# Side-chain replacements in a minibinder against an ABC transporter domain-containing protein

Target, from Candidatus Marinimicrobia (possibly one domain of the protein): MKNKPISHTGIQVQDLYLTYTWGDIKRHVFTDLSFSIQPGAFVTITGDNASGKTSLLKLLTGLQKPDLGSIIINGIPVHETGVTGARTAGVGFLSQNPIYQILGRTVREELDYVASAAEDEKLKIANQFELTHLISVSPQRLSGGERQRLALAVVALQNAPILLLDEPTSYLDAGQTEKLHQYLEHLHESGRTILHVTQYPGEALWGQRTLKLANGMCLELD

Starting minibinder, 93 residues: MSEEEKEEKEERDFVDSVRAQNIKAILEEIGFKPEDIDFEQKGDIVEAELKNVEEKDAKSRKENVEHYLGVPQLEIEELEYKGKTIYLRIKLK

The site combines a largely nonpolar stretch of the target, running through I99, Y100, I102 and L103, with the charged R105, E110 and R141. In the starting design, binder helix 1 extends from target R141 and R105 past Y100 to L63. Helix 2 meets target L63, V83 and R87, and the loop after it lies against target L103, E110 and Y113.

All structures and effects on binding described here are computed, and none is measured. Every replacement is in the binder, and each design is built on and compared with the current lead, initially the starting sequence.

## The helices and loop around target L103

Design 1, with R19→Y and Q73→R, shows a large loss of predicted affinity. In the current lead, binder R19 hydrogen-bonds to the backbone of target L103 and packs against L103 and R105, despite sharing the latter's charge. Binder Q73 rests on target L103 and Y113 and hydrogen-bonds to E110. The variant has no reliable placement, so its contacts are unknown and neither replacement can be singled out.

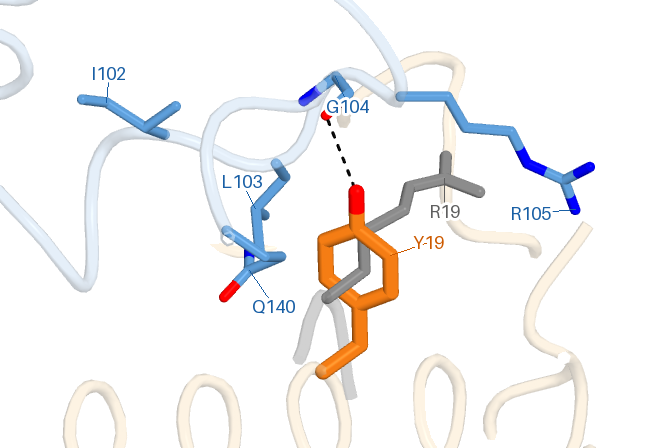
R19→Y near target L103, R105 and Q140, with the old side chain gray, the new one orange and target residues blue. Throughout, dashed lines are the polar contacts of just the one model drawn; some don't hold up in repeat predictions, and the text doesn't count them.

Design 2 carries R19→D, I26→M and V71→M, and its computed binding falls far below the current lead's. Aspartate might seem a good partner for target R105, but it lacks arginine's reach and cannot donate a side-chain hydrogen bond to the L103 backbone. Binder I26 normally packs on target Y100 and L103, while V71 only grazes L103. No dependable complex emerges, leaving loss of the R19 bond as one possible cause.

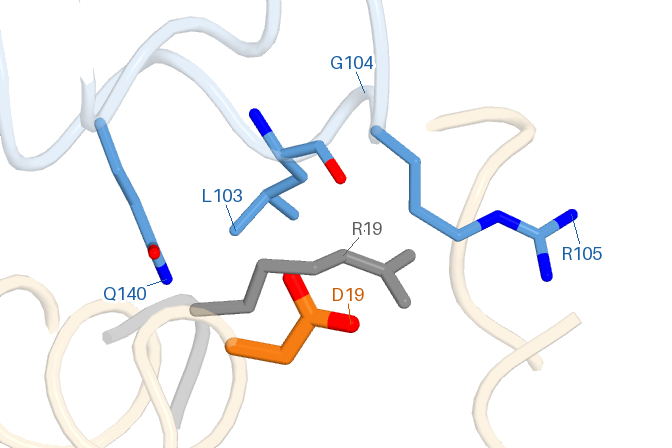
R19→D with target L103, G104, R105 and Q140.

Design 3, containing E11→Q, E29→L and P72→L, is predicted to bind more loosely. Glutamine removes the charge behind binder E11's salt bridge to target R141. Leucine displaces both P72, which sits on target Y113, and E29, which only skims target K58, L63, S95 and N97. The variant's position is too uncertain to show which change matters.

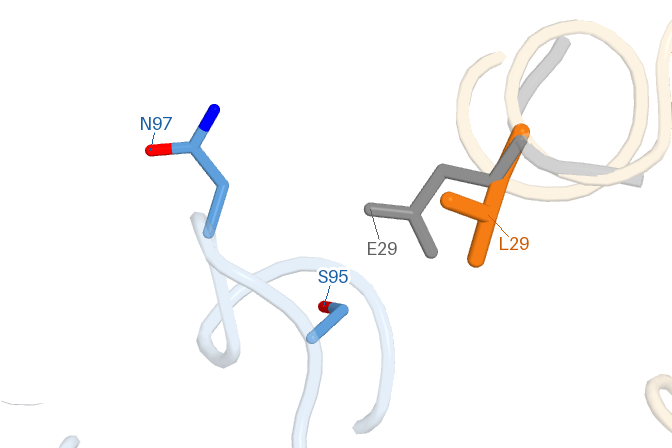
E29→L near target S95 and N97, with the variant laid onto the earlier design's pose.

With E63→W, N64→Y and Q73→F in design 4, the modelled hold on the target loosens greatly. Binder E63 lightly touches target V83, and N64 packs on target L63. Aromatic rings may crowd these positions, and phenylalanine cannot reproduce Q73's hydrogen bond to target E110. Both explanations are inferences, since no credible pose is found.

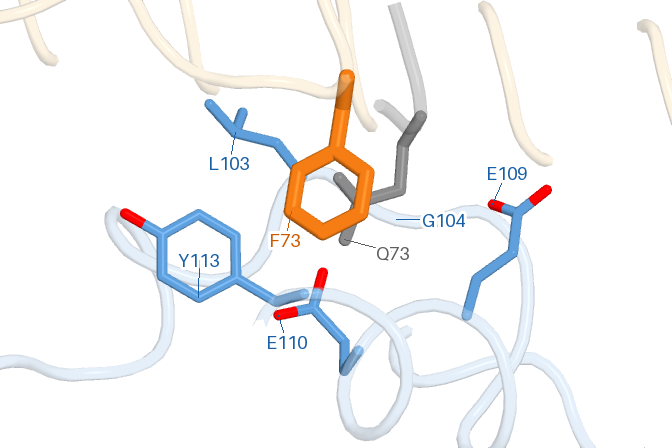
Q73→F with target L103, E109, E110 and Y113.

## The periphery of the interface

Design 5, with E7→K and K42→D, gains predicted affinity. Neither position, in helix 1 and strand 1 respectively, makes steady contact with the target before or after. Elsewhere, binder N64 loses its packing on target L63, and H67 its hydrogen bond to target R87. The contacts do not explain the gain. Both replacements are carried forward in the new lead.

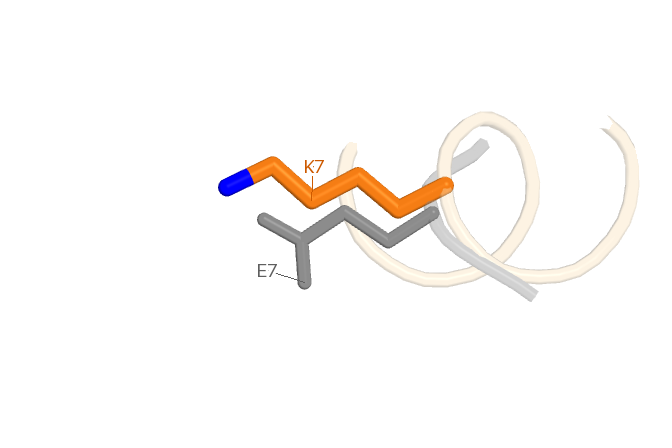
E7→K, with no target residue close enough to be drawn.

For design 6, carrying D42→K and E78→L, computed binding is about level with the current lead. Both positions lie in strands and make no lasting target contact, although binder N64 slips off target V83. Restoring lysine at no evident cost hints that D42 is dispensable, but E78→L could mask an effect. Neither replacement is kept.

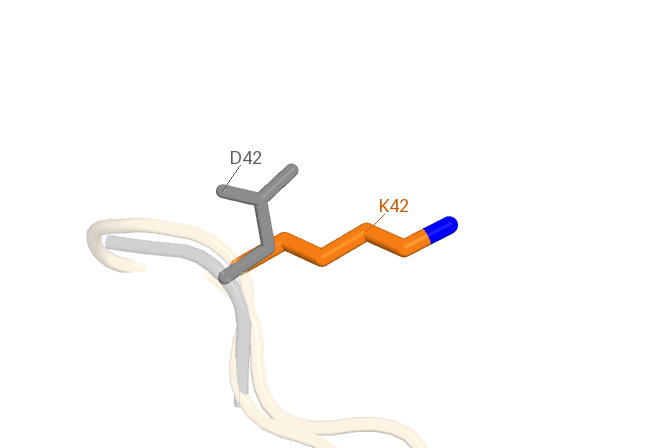
D42→K, with no target residue close enough to be drawn.

## The helical face from target R141 to L63

Design 7, containing E11→K, N22→R and V71→T, is expected to bind less tightly. The binder adopts a different pose, in which K11 pairs with target D166 and E167, whereas E11 pairs with R141. Binder N22 hydrogen-bonds to the backbone of target I99 and I102 and packs on Y100; R22 instead reaches the Q101 backbone and E110. Binder position 71 moves from target Y113 to L103 and R105. The new salt bridges apparently fail to compensate for the original fit, which may depend on a short amide at 22.

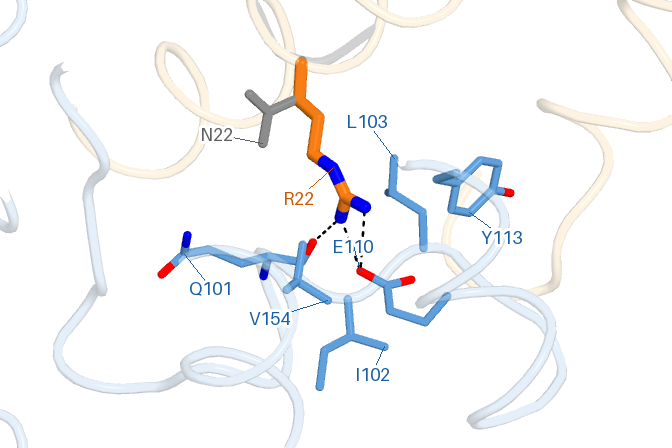
N22→R with target Q101, I102, L103 and E110, the old binder laid onto the new pose.

When design 8 introduces D16→Q and Y68→D, the predicted hold weakens sharply. Glutamine cannot maintain binder D16's salt bridge to target R105, and aspartate puts a charge where Y68 covers the nonpolar target L63 and V83. Either could be costly, and no trustworthy pose is available to separate them.

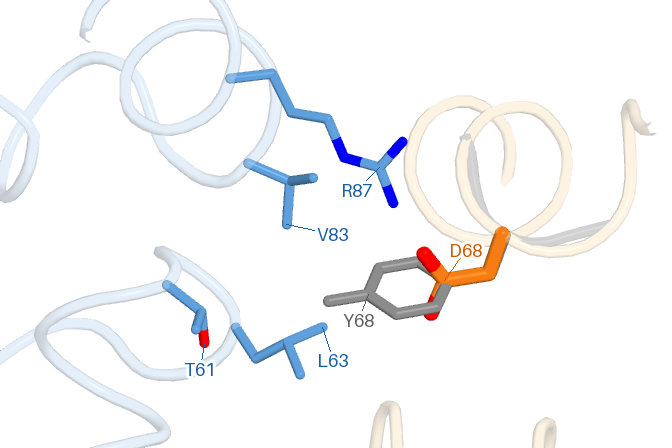
Y68→D near target L63, V83 and R87, with the variant laid onto the earlier design's pose.

Design 9, with R12→D, F14→W and I23→W, suffers a large drop in predicted affinity. Binder R12 lies near the like-charged target R105, so an acid looks reasonable there. Binder F14 only brushes target Q140 and R141, and I23 brushes L103. The variant cannot be placed reliably, perhaps because such light contact does not mean there is room for tryptophan.

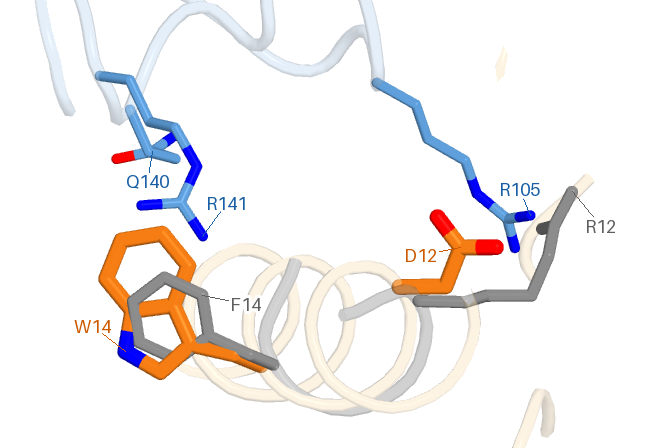
F14→W and R12→D with target R105, Q140 and R141.

Design 10 combines I23→Y, A25→L and E63→N, and its computed binding is much poorer than the current lead's. Binder A25 packs against target Y100, while I23 and E63 make only glancing contact with target L103 and T84, respectively. Larger side chains at 23 and 25 may keep helix 1 from seating, although the lack of a dependable pose leaves this unconfirmed.

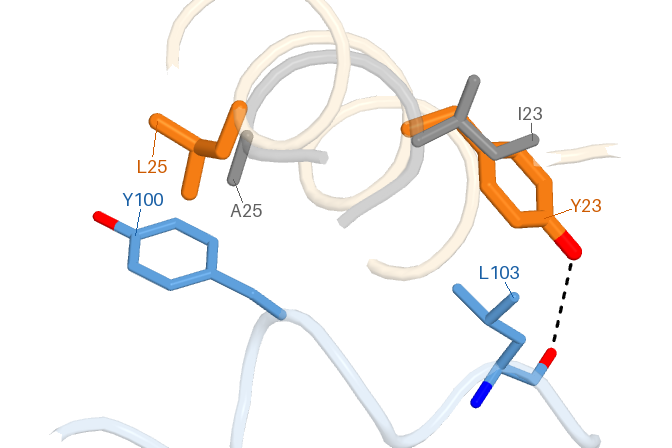
A25→L and I23→Y with target Y100 and L103.

## The loop and C-terminus near target Y113 and R105

Design 11, containing Q41→H and L92→F, is predicted to bind more tightly. Binder position 41 has no steady target contact, and position 92 just grazes target R105 with either side chain. Helix 1 adjusts: F14 and V15 gain packing on target Q140, and I26 trades target L103 for Q101. Binder V15 also leaves target R105, and N22 loses its bond to the target I99 backbone. The benefit is probably indirect and cannot be assigned to one replacement. Both enter the current lead.

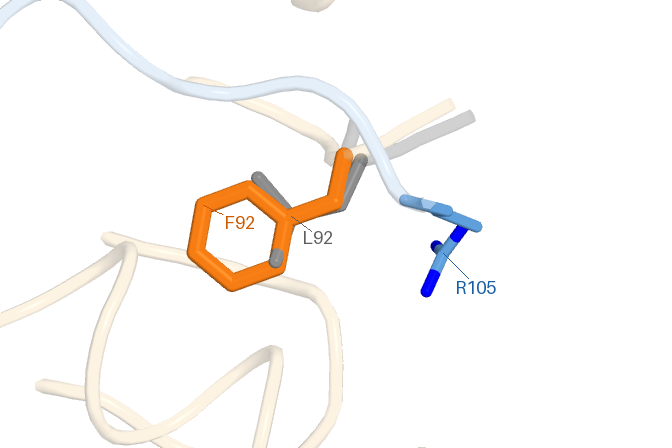
L92→F beside target R105.

Given V65→I, Q73→R and E78→K, design 12 loosens its modelled hold. Binder positions 65 and 78 remain out of steady contact. R73 stays on target Y113 but gives up glutamine's contacts with L103 and E110, forming a salt bridge with E109 near the like-charged R105. Binder Y68 gains packing on target Q101, while F14 loses it on Q140.

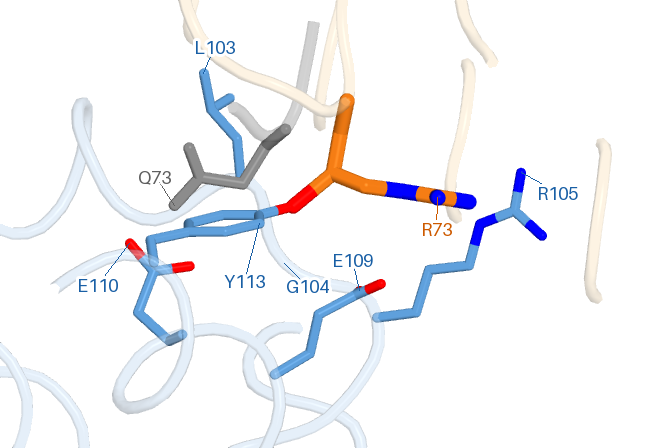
Q73→R with target L103, R105, E109, E110 and Y113.

Design 13, with E11→Y, Y68→Q and Q73→N, loses a great deal of predicted affinity. The pose changes, with binder Y11 meeting target Q96 and D166 in place of R141. Binder Q68 lies on target Y113, away from the L63 and V83 patch that tyrosine lightly touches. N73 hydrogen-bonds to target Q140 and the I102 backbone instead of E110. Altering several anchors together plausibly undoes the original seating.

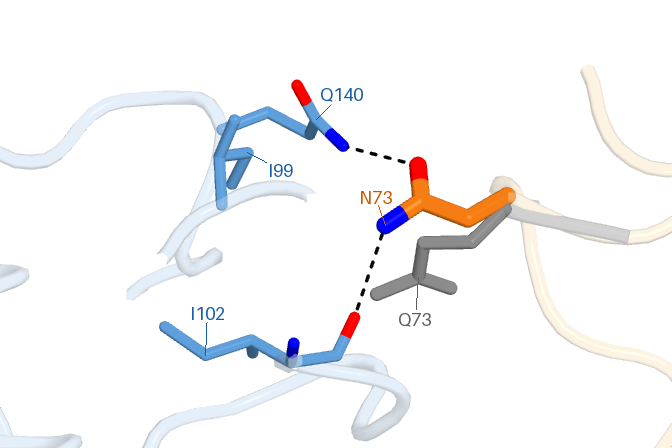
Q73→N with target I99, I102 and Q140, the old binder laid onto the new pose.

For design 14, which carries only V65→I and E78→K, computed binding roughly matches the current lead. Neither position engages the target before or after, and the pair is not retained. Comparison with design 12 points to Q73→R as the source of that predicted loss.

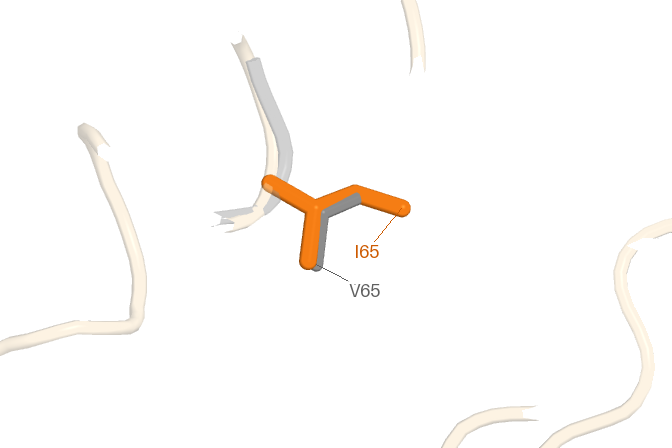
V65→I, with no target residue close enough to be drawn.

Design 15, containing E11→K and Q73→Y, is expected to bind more weakly. Binder Y73 preserves glutamine's packing and its hydrogen bond to target E110, and spreads onto G104 and E109. Binder V15, I26 and V71 also gain packing. However, K11 loses the salt bridge to target R141 and finds no other partner, and binder F14 leaves R141 too. The charge reversal is the likelier cause, though it is not isolated.

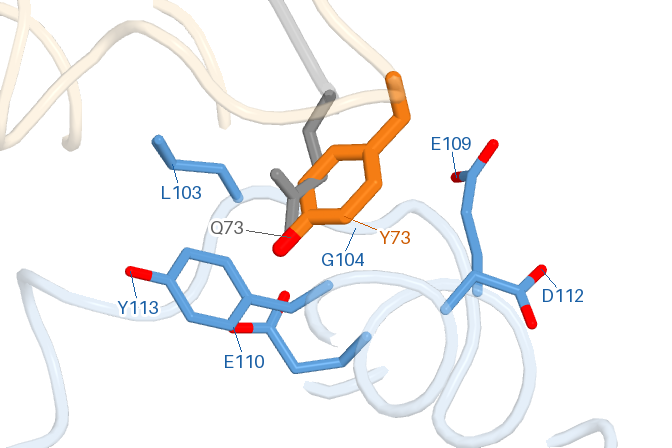
Q73→Y with target L103, G104, E109, E110 and Y113.

With Q73→R and E78→K in design 16, the predicted hold slackens. Binder K78 makes no steady contact. R73 keeps the packing on target L103 and Y113 and turns the hydrogen bond to E110 into a salt bridge, while binder Y68 gains target Q101. These seemingly favorable contacts do not account for the result.

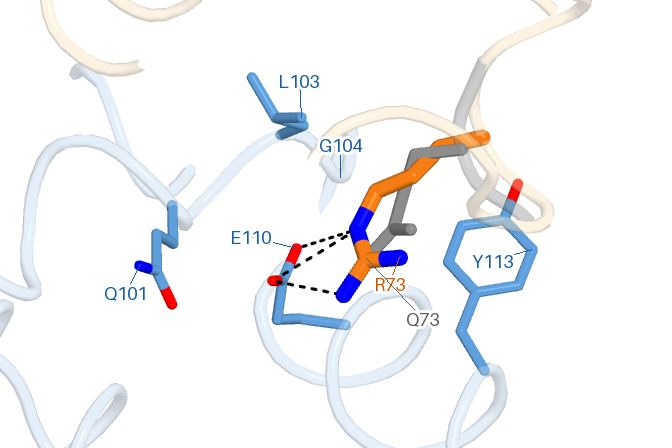
Q73→R with target Q101, L103, E110 and Y113.

Design 17, with V71→A, P72→A and K93→R, shows a steep fall in predicted affinity. Binder V71's faint contact with target L103 and P72's packing on Y113 give way to alanines that scarcely reach Y113. Binder Q73 loses its bond to target E110, and E29 its packing on target Y100. Position 93 keeps its backbone hydrogen bond to target R105, so a smaller, more flexible loop is the more plausible cause.

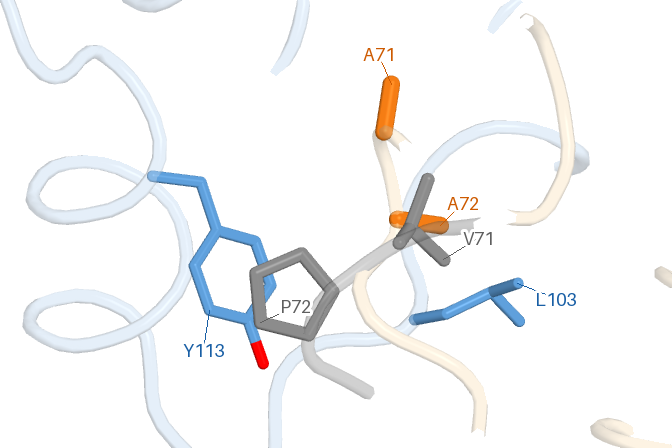
P72→A and V71→A with target L103 and Y113, the old binder laid onto the new pose.

Design 18 combines Q73→R, E78→K and F92→L, and its computed binding improves on the current lead. Binder R73 packs on target L103 and Y113 and hydrogen-bonds to the Q101 backbone rather than E110. K78 has no steady contact, and position 92 still only grazes target R105. Binder I26 regains target L103, N64 shifts from target L63 to V83, and H67 bonds to target T84, while binder I26 and E29 lose packing on target Y100. Only F92→L separates this design from design 16, so leucine is preferred in this background, perhaps by letting the binder settle differently. All three replacements are kept.

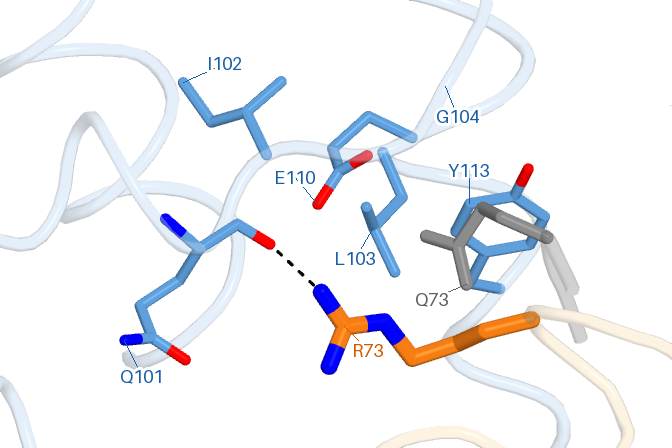
Q73→R with target Q101, L103, E110 and Y113.

## The complete interface

Design 18 is the best overall, with a confidently modelled interface and far stronger predicted binding than the start. Its net replacements are E7→K, Q41→H, K42→D, Q73→R and E78→K.

Final sequence: MSEEEKKEKEERDFVDSVRAQNIKAILEEIGFKPEDIDFEHDGDIVEAELKNVEEKDAKSRKENVEHYLGVPRLEIEKLEYKGKTIYLRIKLK

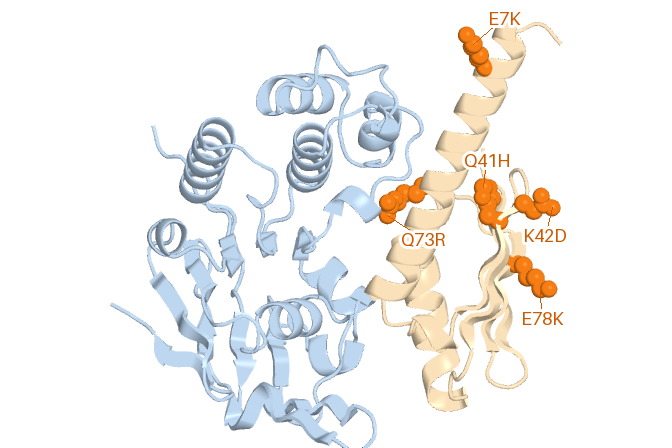
The final complex, with the target pale blue, the binder pale orange and side chains that differ from the start as orange spheres.

The predictions favor a helix 1 with acids at 11 and 16 for target R141 and R105, a long hydrogen-bond donor at 19 for the L103 backbone, and a short amide at 22 for the I99 and I102 backbone. They also favor a small residue at 25 against target Y100 and an aromatic at 68 over target L63 and V83. These preferences are inferred from combined replacements. Binder V18, I30, H67 and L74 contribute packing but are never varied.

In the loop, the predictions favor proline at 72 against target Y113. Position 73 suits a side chain that lies across target L103 and Y113 and ends in a hydrogen-bonding group, with arginine favored only alongside L92. The changes to avoid are removal of either acid, added bulk at 14, 23 or 25, and trimming of the loop to alanine. A new salt bridge is no assurance of higher predicted affinity, and even positions with little target contact need to be judged together with the rest of the sequence.